The site considered here, on the C-terminal domain of an AMP-binding enzyme from Acinetobacter Taxon 24D, posed a mixed chemical problem. Acidic side chains lay beside small nonpolar patches and exposed backbone, across helices, a loop and a strand. A binder had to cover the nonpolar surface without stranding the polar groups, which pay a price when removed from water. The binder was a nanobody (VHH) of 118 residues.

Target sequence: MYPNEIEAILAEHPDVIEAAVIGIPDEHTEESLKAFITSSNPNLSSDHMIKHCKENLTAYKVPKFIEILNGLPKSTVGKILQTELRQRE

Starting nanobody: QVQLVESGGGLVQAGGSLRLSCVVSGSVSRRNAMGWYRQAPGKQRELVAAITSRGKTFYVDSVKGRFTISKDNAKKTVYLQMNSLKPEDTADYFCNLKQIGGGFKFVWGQGTQVTVSS

In silico complex, binder last:
Amino acid sequence: MYPNEIEAILAEHPDVIEAAVIGIPDEHTEESLKAFITSSNPNLSSDHMIKHCKENLTAYKVPKFIEILNGLPKSTVGKILQTELRQRE
Amino acid sequence: QVQLVESGGGLVQAGGSLRLSCVVSGSVSRRNAMGWYRQAPGKQRELVAAITSRGKTFYVDSVKGRFTISKDNAKKTVYLQMNSLKPEDTADYFCNLKQIGGGFKFVWGQGTQVTVSS
Repeated sequence: MYPNEIEAILAEHPDVIEAAVIGIPDEHTEESLKAFITSSNPNLSSDHMIKHCKENLTAYKVPKFIEILNGLPKSTVGKILQTELRQRE
Repeated sequence: QVQLVESGGGLVQAGGSLRLSCVVSGSVSRRNAMGWYRQAPGKQRELVAAITSRGKTFYVDSVKGRFTISKDNAKKTVYLQMNSLKPEDTADYFCNLKQIGGGFKFVWGQGTQVTVSS
């Protein structure tokens, strides 16, 4: 439910080309959120994107981690493969 | 299908002002971002300013305080007000639409030339 909203906020940043948000296990109580993005700006950092999220989302929706990749895994029809992103964890 | 048409470019002396317009035709996703990019001869296309459907704005440092991006949802138009123009602002200016939802789709306009003489 939250992943689509968070992905949309990430995509609003002009340097973001693609974004995907997944839940990852949290050692305390609940799933934590991790975002994966690709960027047109090699100088964009995870800290820039966390700040962007904090400015645009309520605190509990801000991803705990943001990873910047060269590309996101996709199916033959171009859908981002969340299962492959989960396997990175 | 969505199309973008820019206007308002031209020749202006340094220190002058221009207002660029970008009219959107077609249906646009509720979540989107629109922006202005520019490309000078021999250079890569670069972001100038962007505005989201929620009204959040972004500017490249070199235009902060001089350029203002805005939109009129009723007219389906995005504007770039360019004040205190400098010769280094000379470029082709392109409107861009990023549609957000189910995947990202980008649409570009044809461009409008801005020439700033000293």

All structures and outcomes were computed, and none was confirmed by experiment. Residues are numbered sequentially along each chain, not by an antibody scheme. Each variant carried one swap in the nanobody and was compared with the parent sequence, meaning the best design up to that point.

## Variant 1: F58E

The F58E swap gave poorer predicted binding. In the starting design, Phe58 of the binder's CDR2 lay against the target's His13, Pro14 and His52. With glutamate there, no reliable binding arrangement emerged. Aromatic rings pack well against proline and histidine, so the loss of the ring was a plausible cause, perhaps compounded by a negative charge near an acidic site.

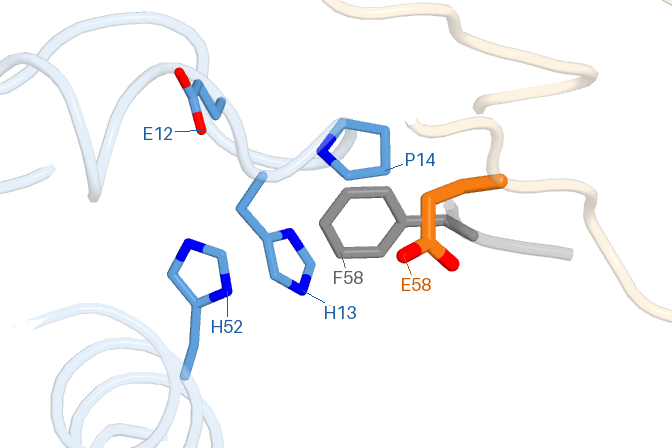
F58E is shown with target Glu12, His13, Pro14 and His52, with the old side chain in gray, the new one in orange and target residues in blue. In every panel, a dashed line is a polar contact in that particular model; the description keeps to bonds found in a majority of the models.

## Variant 2: F58L

The F58L form of the binder was predicted to grip the target less tightly. Leucine kept the position nonpolar, yet the complex could not be modelled with confidence. Hydrophobicity alone thus seemed insufficient: a shorter, branched side chain may not have reproduced the flat face that Phe58 offered to the target's proline and histidines.

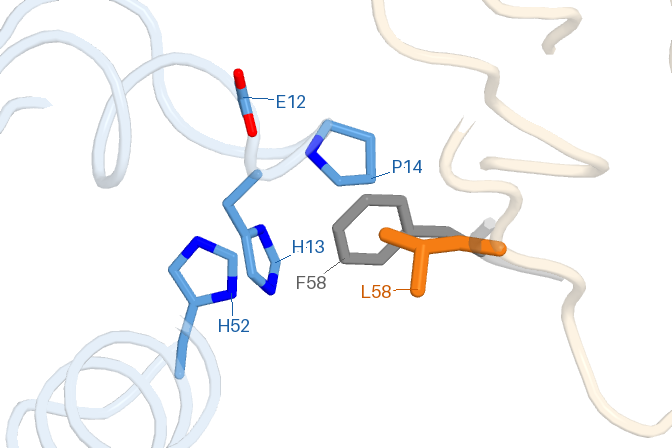
F58L is shown beside target His13, Pro14 and His52.

## Variant 3: F58N

With F58N, computed binding came out weaker than for the parent sequence. Asparagine is small, neutral and polar, and it too left the binder's placement uncertain. Since acidic, aliphatic and amide side chains had all fared worse, the simplest inference was that the ring's size and shape mattered against target His13, Pro14 and His52.

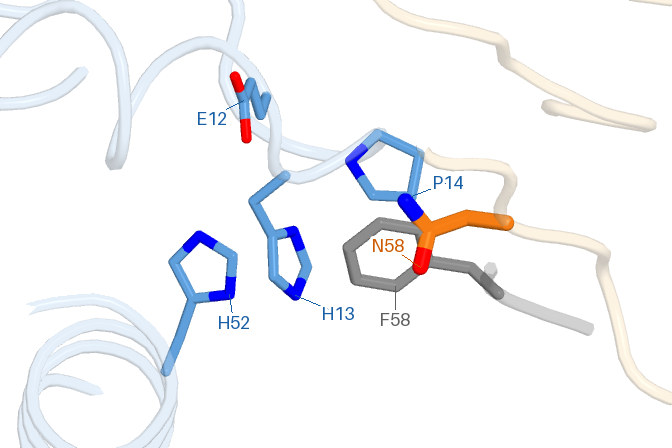
F58N is shown with target Glu12, His13, Pro14 and His52.

## Variant 4: T52N

Incorporating T52N was expected to reduce affinity. The binder's Thr52, in CDR2, had rested against target Glu12, whereas the asparagine variant had no well-defined docked position. Threonine's compact, branched shape may have suited the space beside the glutamate better than a longer amide, although the new contacts could not be examined.

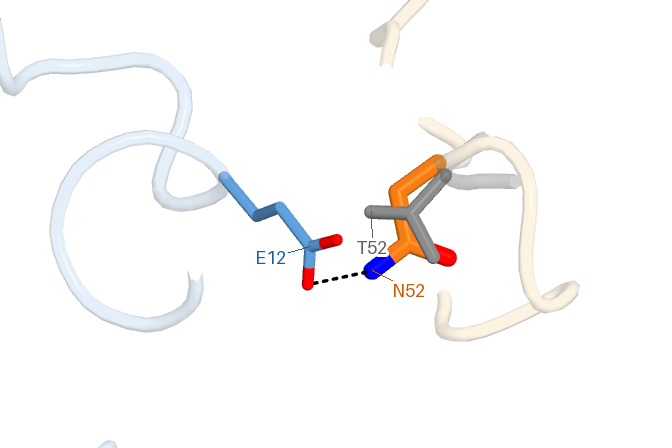
T52N is shown next to target Glu12.

## Variant 5: K98I

Against the parent sequence, K98I was predicted to leave the nanobody a poorer binder. Lys98, in the binder's CDR3, had hydrogen-bonded to the backbone of target Ala11, His13 and Val16, where a helix gives way to a loop. Carbonyl oxygens at the end of a helix are natural partners for a lysine ammonium group. Isoleucine cannot donate such bonds from its side chain, which probably explained why no dependable complex was obtained.

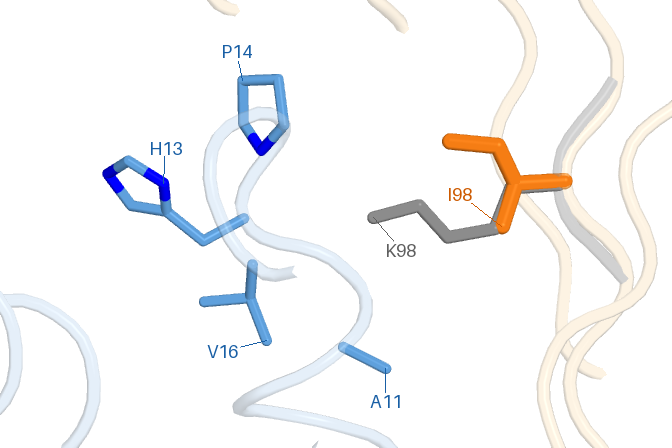
K98I is shown laid onto the earlier design's pose, with target Ala11, His13, Pro14 and Val16.

## Variant 6: S53A

In the S53A variant, predicted recognition of the target was poorer than in the parent sequence. Ser53 of the binder's CDR2 had made no consistent contact with the target, yet removing its hydroxyl left the binding mode unresolved. The contacts did not explain this result, though an effect on the shape of CDR2 was possible.

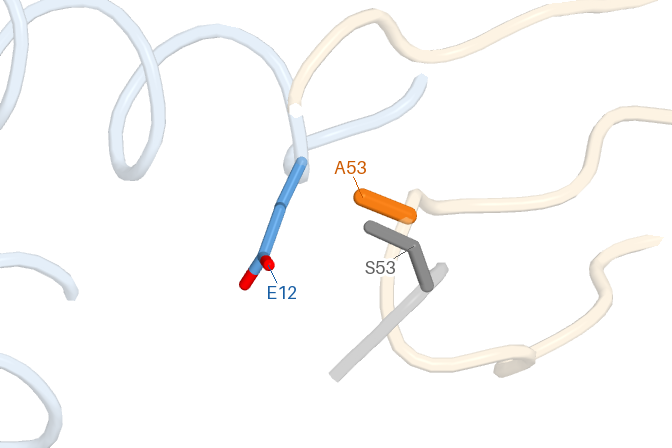
S53A is shown with target Glu12.

## Variant 7: A33V

The A33V swap brought a large improvement in predicted binding. Ala33, in the binder's CDR1, had only grazed target Glu12, while valine packed against it. Glutamate has a nonpolar stem beneath its charged tip, and valine's added methyl groups plausibly filled a gap alongside it. The swap was carried forward into the new parent sequence.

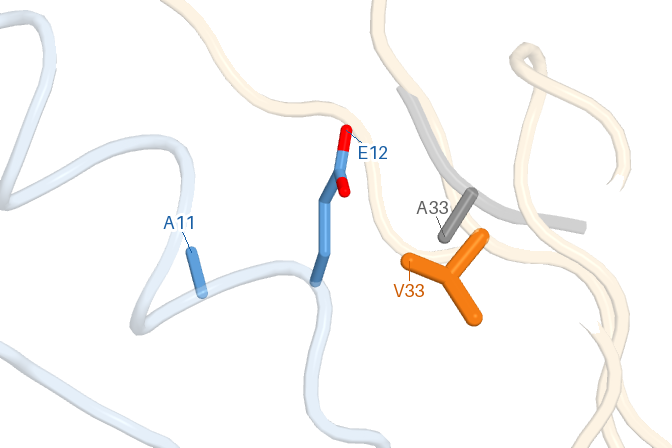
A33V is shown with target Ala11 and Glu12.

## Variant 8: F58M

The F58M form, built on the A33V parent, was predicted to hold the target less tightly. The binder's Met58 still lay against target His13 and Pro14 but lost the contact that phenylalanine had made with His52. A flexible chain apparently covered only part of the ring's footprint. The parent differed from that of the earlier swaps at this position, but the result again pointed to the value of a broad aromatic face, and Phe58 stayed.

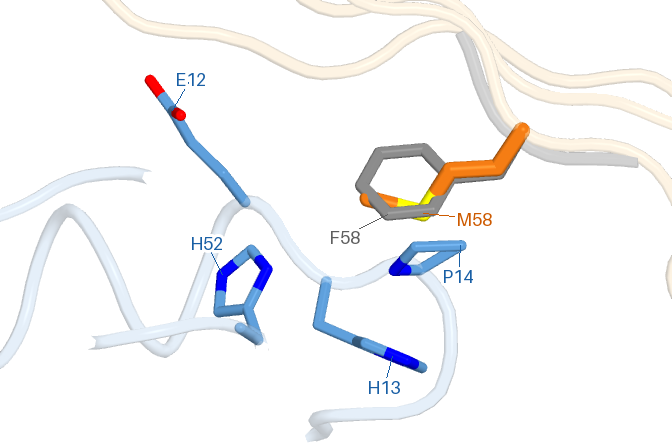
F58M is shown with target His13, Pro14 and His52.

## Variant 9: I100T

With I100T, modelled binding came out far weaker than for the parent sequence. Ile100 of the binder's CDR3 had spanned target Ala8, Ala11 and Glu12 along one face of a helix, whereas threonine reached only Ala11. Alanines leave a shallow nonpolar surface that a bulky aliphatic side chain can cover. Threonine retained the branching but was shorter and more polar, so lost hydrophobic packing was the likely cause.

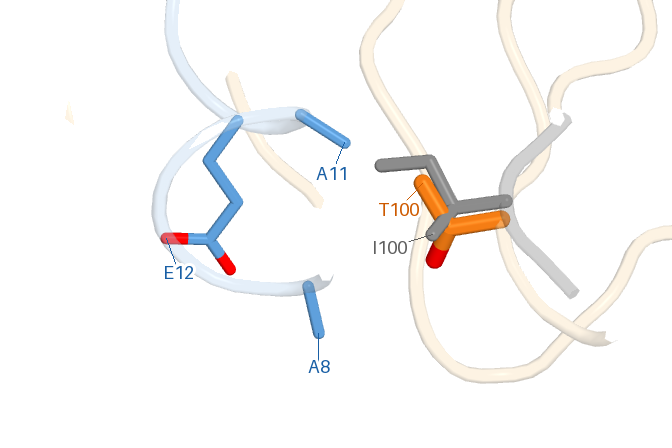
I100T is shown against target Ala8, Ala11 and Glu12.

## Variant 10: K56S

Incorporating K56S was expected to leave affinity about the same. Lys56 of the binder's CDR2 had formed a salt bridge with target Glu55 in the starting design, but in the A33V parent it only brushed target Glu55 and Asn56. Serine kept just a faint contact with the asparagine. The lysine's charge seemed to contribute little here, and the parent sequence was retained.

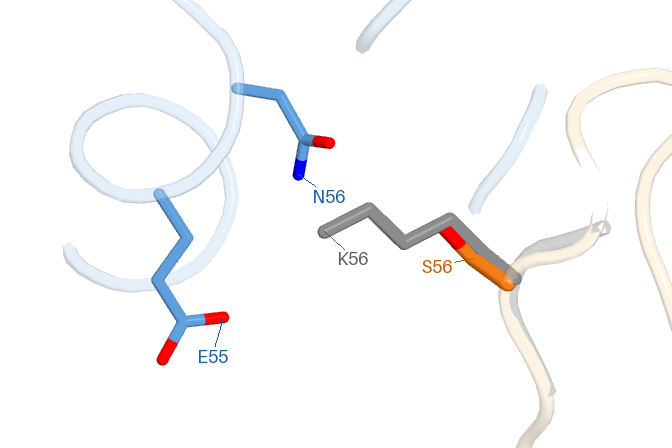
K56S is shown near target Glu55 and Asn56.

## Variant 11: R54Y

Relative to the parent sequence, R54Y was predicted to make the nanobody a poorer binder. Arg54, in the binder's CDR2, had formed a salt bridge with target Glu12 and a hydrogen bond to target Asn56. Tyrosine made neither and scarcely reached Glu12, and the binder's Thr52 also lost its packing on that glutamate. A neutral ring was probably a poor replacement for a positive partner to the carboxylate.

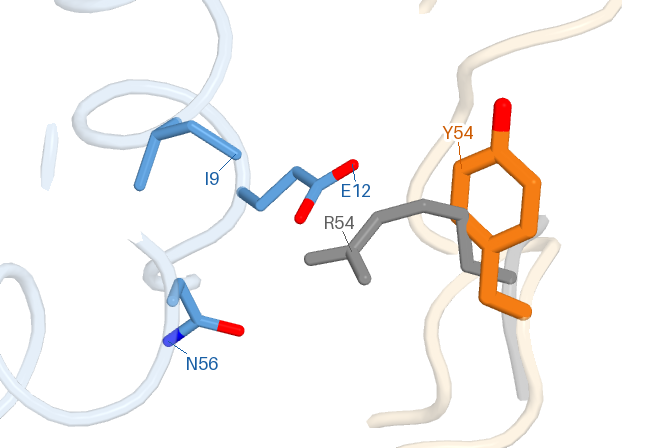
R54Y is shown with target Ile9, Glu12 and Asn56.

## Variant 12: K56L

In the K56L variant, computed recognition of the target was about equal to that of the parent sequence. Like serine, leucine at binder position 56 lost the faint contact with target Glu55 and merely skimmed target Asn56. The similar results for basic, small polar and nonpolar side chains suggested a peripheral position. The swap was not adopted.

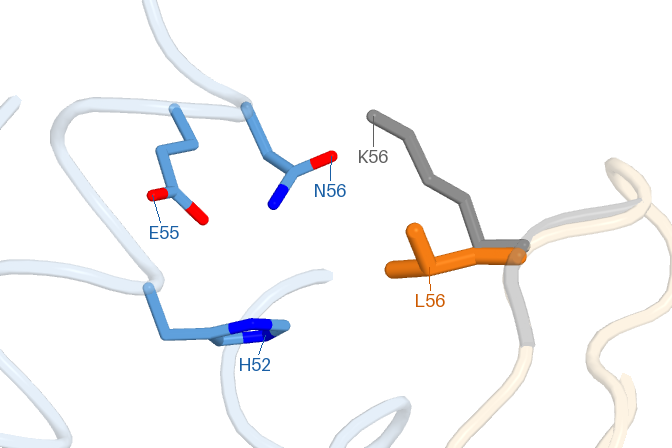
K56L is shown with target His52, Glu55 and Asn56.

## Variant 13: F104I

The F104I swap improved predicted binding. Phe104, in the binder's CDR3, had lain across target Ala11 and the strand residues Ile17, Glu18 and Ala19. Isoleucine packed only against Ala11 and Glu18, and the binder's Thr52 lost its contact with target Glu12. The smaller footprint did not itself explain the gain, although a more compact nonpolar side chain may have let the loop settle better. F104I was carried forward alongside A33V.

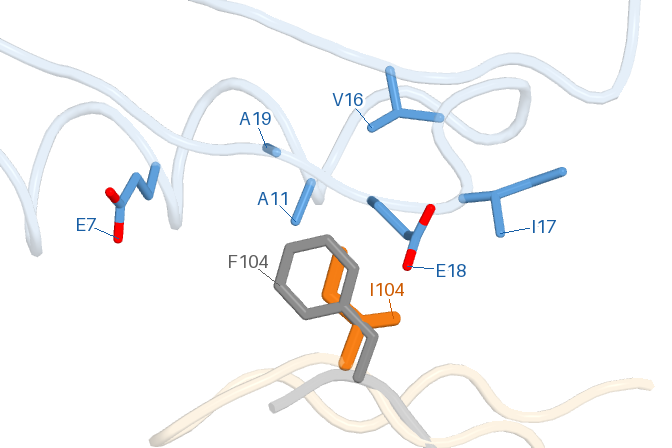
F104I is shown with target Ala11, Ile17, Glu18 and Ala19.

## Variant 14: R54K

The R54K form was predicted to grip the target about as tightly as the A33V/F104I parent. Lysine at binder position 54 preserved the salt bridge with target Glu12 but gave up the hydrogen bond to target Asn56. Taken with the tyrosine result, this implied that the charge pairing mattered more than the hydrogen bond. Arg54 remained in the parent sequence.

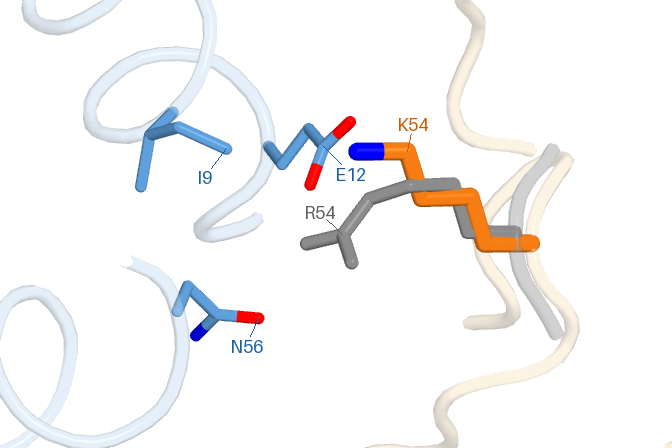
R54K is shown with target Ile9, Glu12 and Asn56.

## Variant 15: I104H

With I104H, predicted binding came out weaker than for the parent sequence. The binder's His104 kept the contact with target Ala11 but lost isoleucine's packing on Glu18. Elsewhere, binder Thr52 regained its contact with target Glu12, and binder Phe58 regained one with target His52, without rescuing the outcome. Isoleucine had now outperformed both phenylalanine and histidine, suggesting that this spot suited an aliphatic side chain better than a ring.

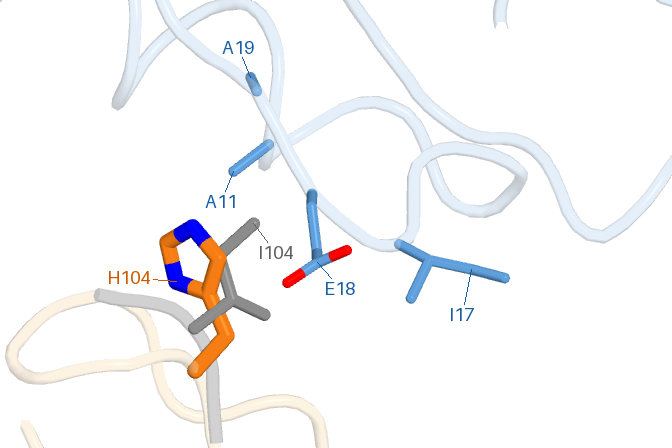
I104H is shown with target Ala11, Ile17, Glu18 and Ala19.

## Variant 16: M34A

Incorporating M34A was expected to have little effect on affinity. Neither methionine nor alanine at this position in the binder's CDR1 made lasting contact with the target, consistent with the neutral outcome. This residue usually points into the nanobody core, so the result said little about folding stability. The swap was not kept.

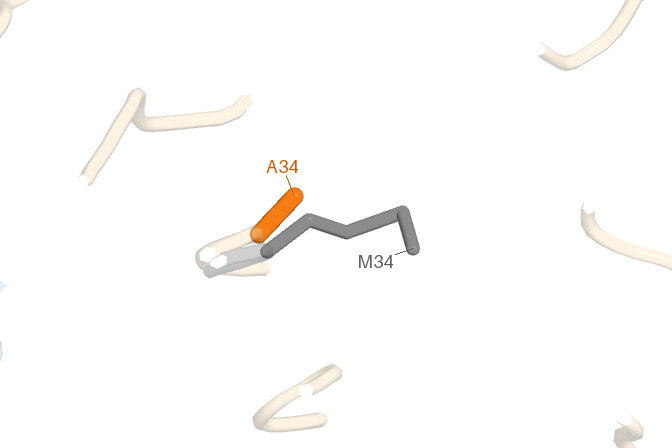
M34A is shown alone, as no target residue is close enough to be drawn.

## The resulting design and the target's preferences

The best design overall was A33V/F104I. Its predicted binding was far better than that of the starting nanobody, and its interface was modelled with moderate confidence.

Final sequence: QVQLVESGGGLVQAGGSLRLSCVVSGSVSRRNVMGWYRQAPGKQRELVAAITSRGKTFYVDSVKGRFTISKDNAKKTVYLQMNSLKPEDTADYFCNLKQIGGGIKFVWGQGTQVTVSS

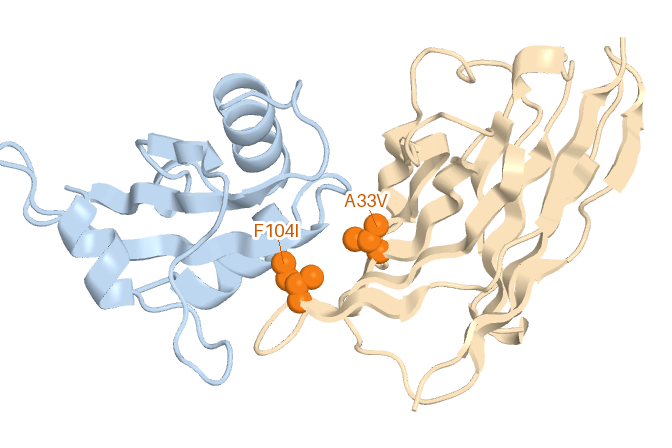
The whole final complex is shown with the target in pale blue, the binder in pale orange and the side chains that differ from the start as orange spheres.

The predictions favored a binder that surrounded target Glu12 with both charge and packing. Arginine or lysine at binder position 54 paired with its carboxylate, while Val33 and Ile100 packed against the residue, with Ile100 also covering target Ala8 and Ala11. Binder Arg31 formed a further salt bridge with Glu12, but was never varied.

Along the target's loop, the predictions favored Lys98 as a donor to the backbone and the ring of Phe58 against His13 and Pro14. Beside target Ala11 and Glu18, they preferred isoleucine at binder position 104. The binder's Leu47 and Ala50 on target Pro14, and its Phe106 on target Ile17, added untested packing. Binder position 56 was tolerant in the swaps tried, even though its lysine again paired with target Glu55 in the final model.

The changes to avoid, on these predictions, were replacing the ring at binder position 58, removing the positive charge at 54 or 98, placing a smaller polar residue at 100, and putting a ring at 104. They also favored leaving the binder's Thr52 and Ser53 in place, for reasons that remained unclear.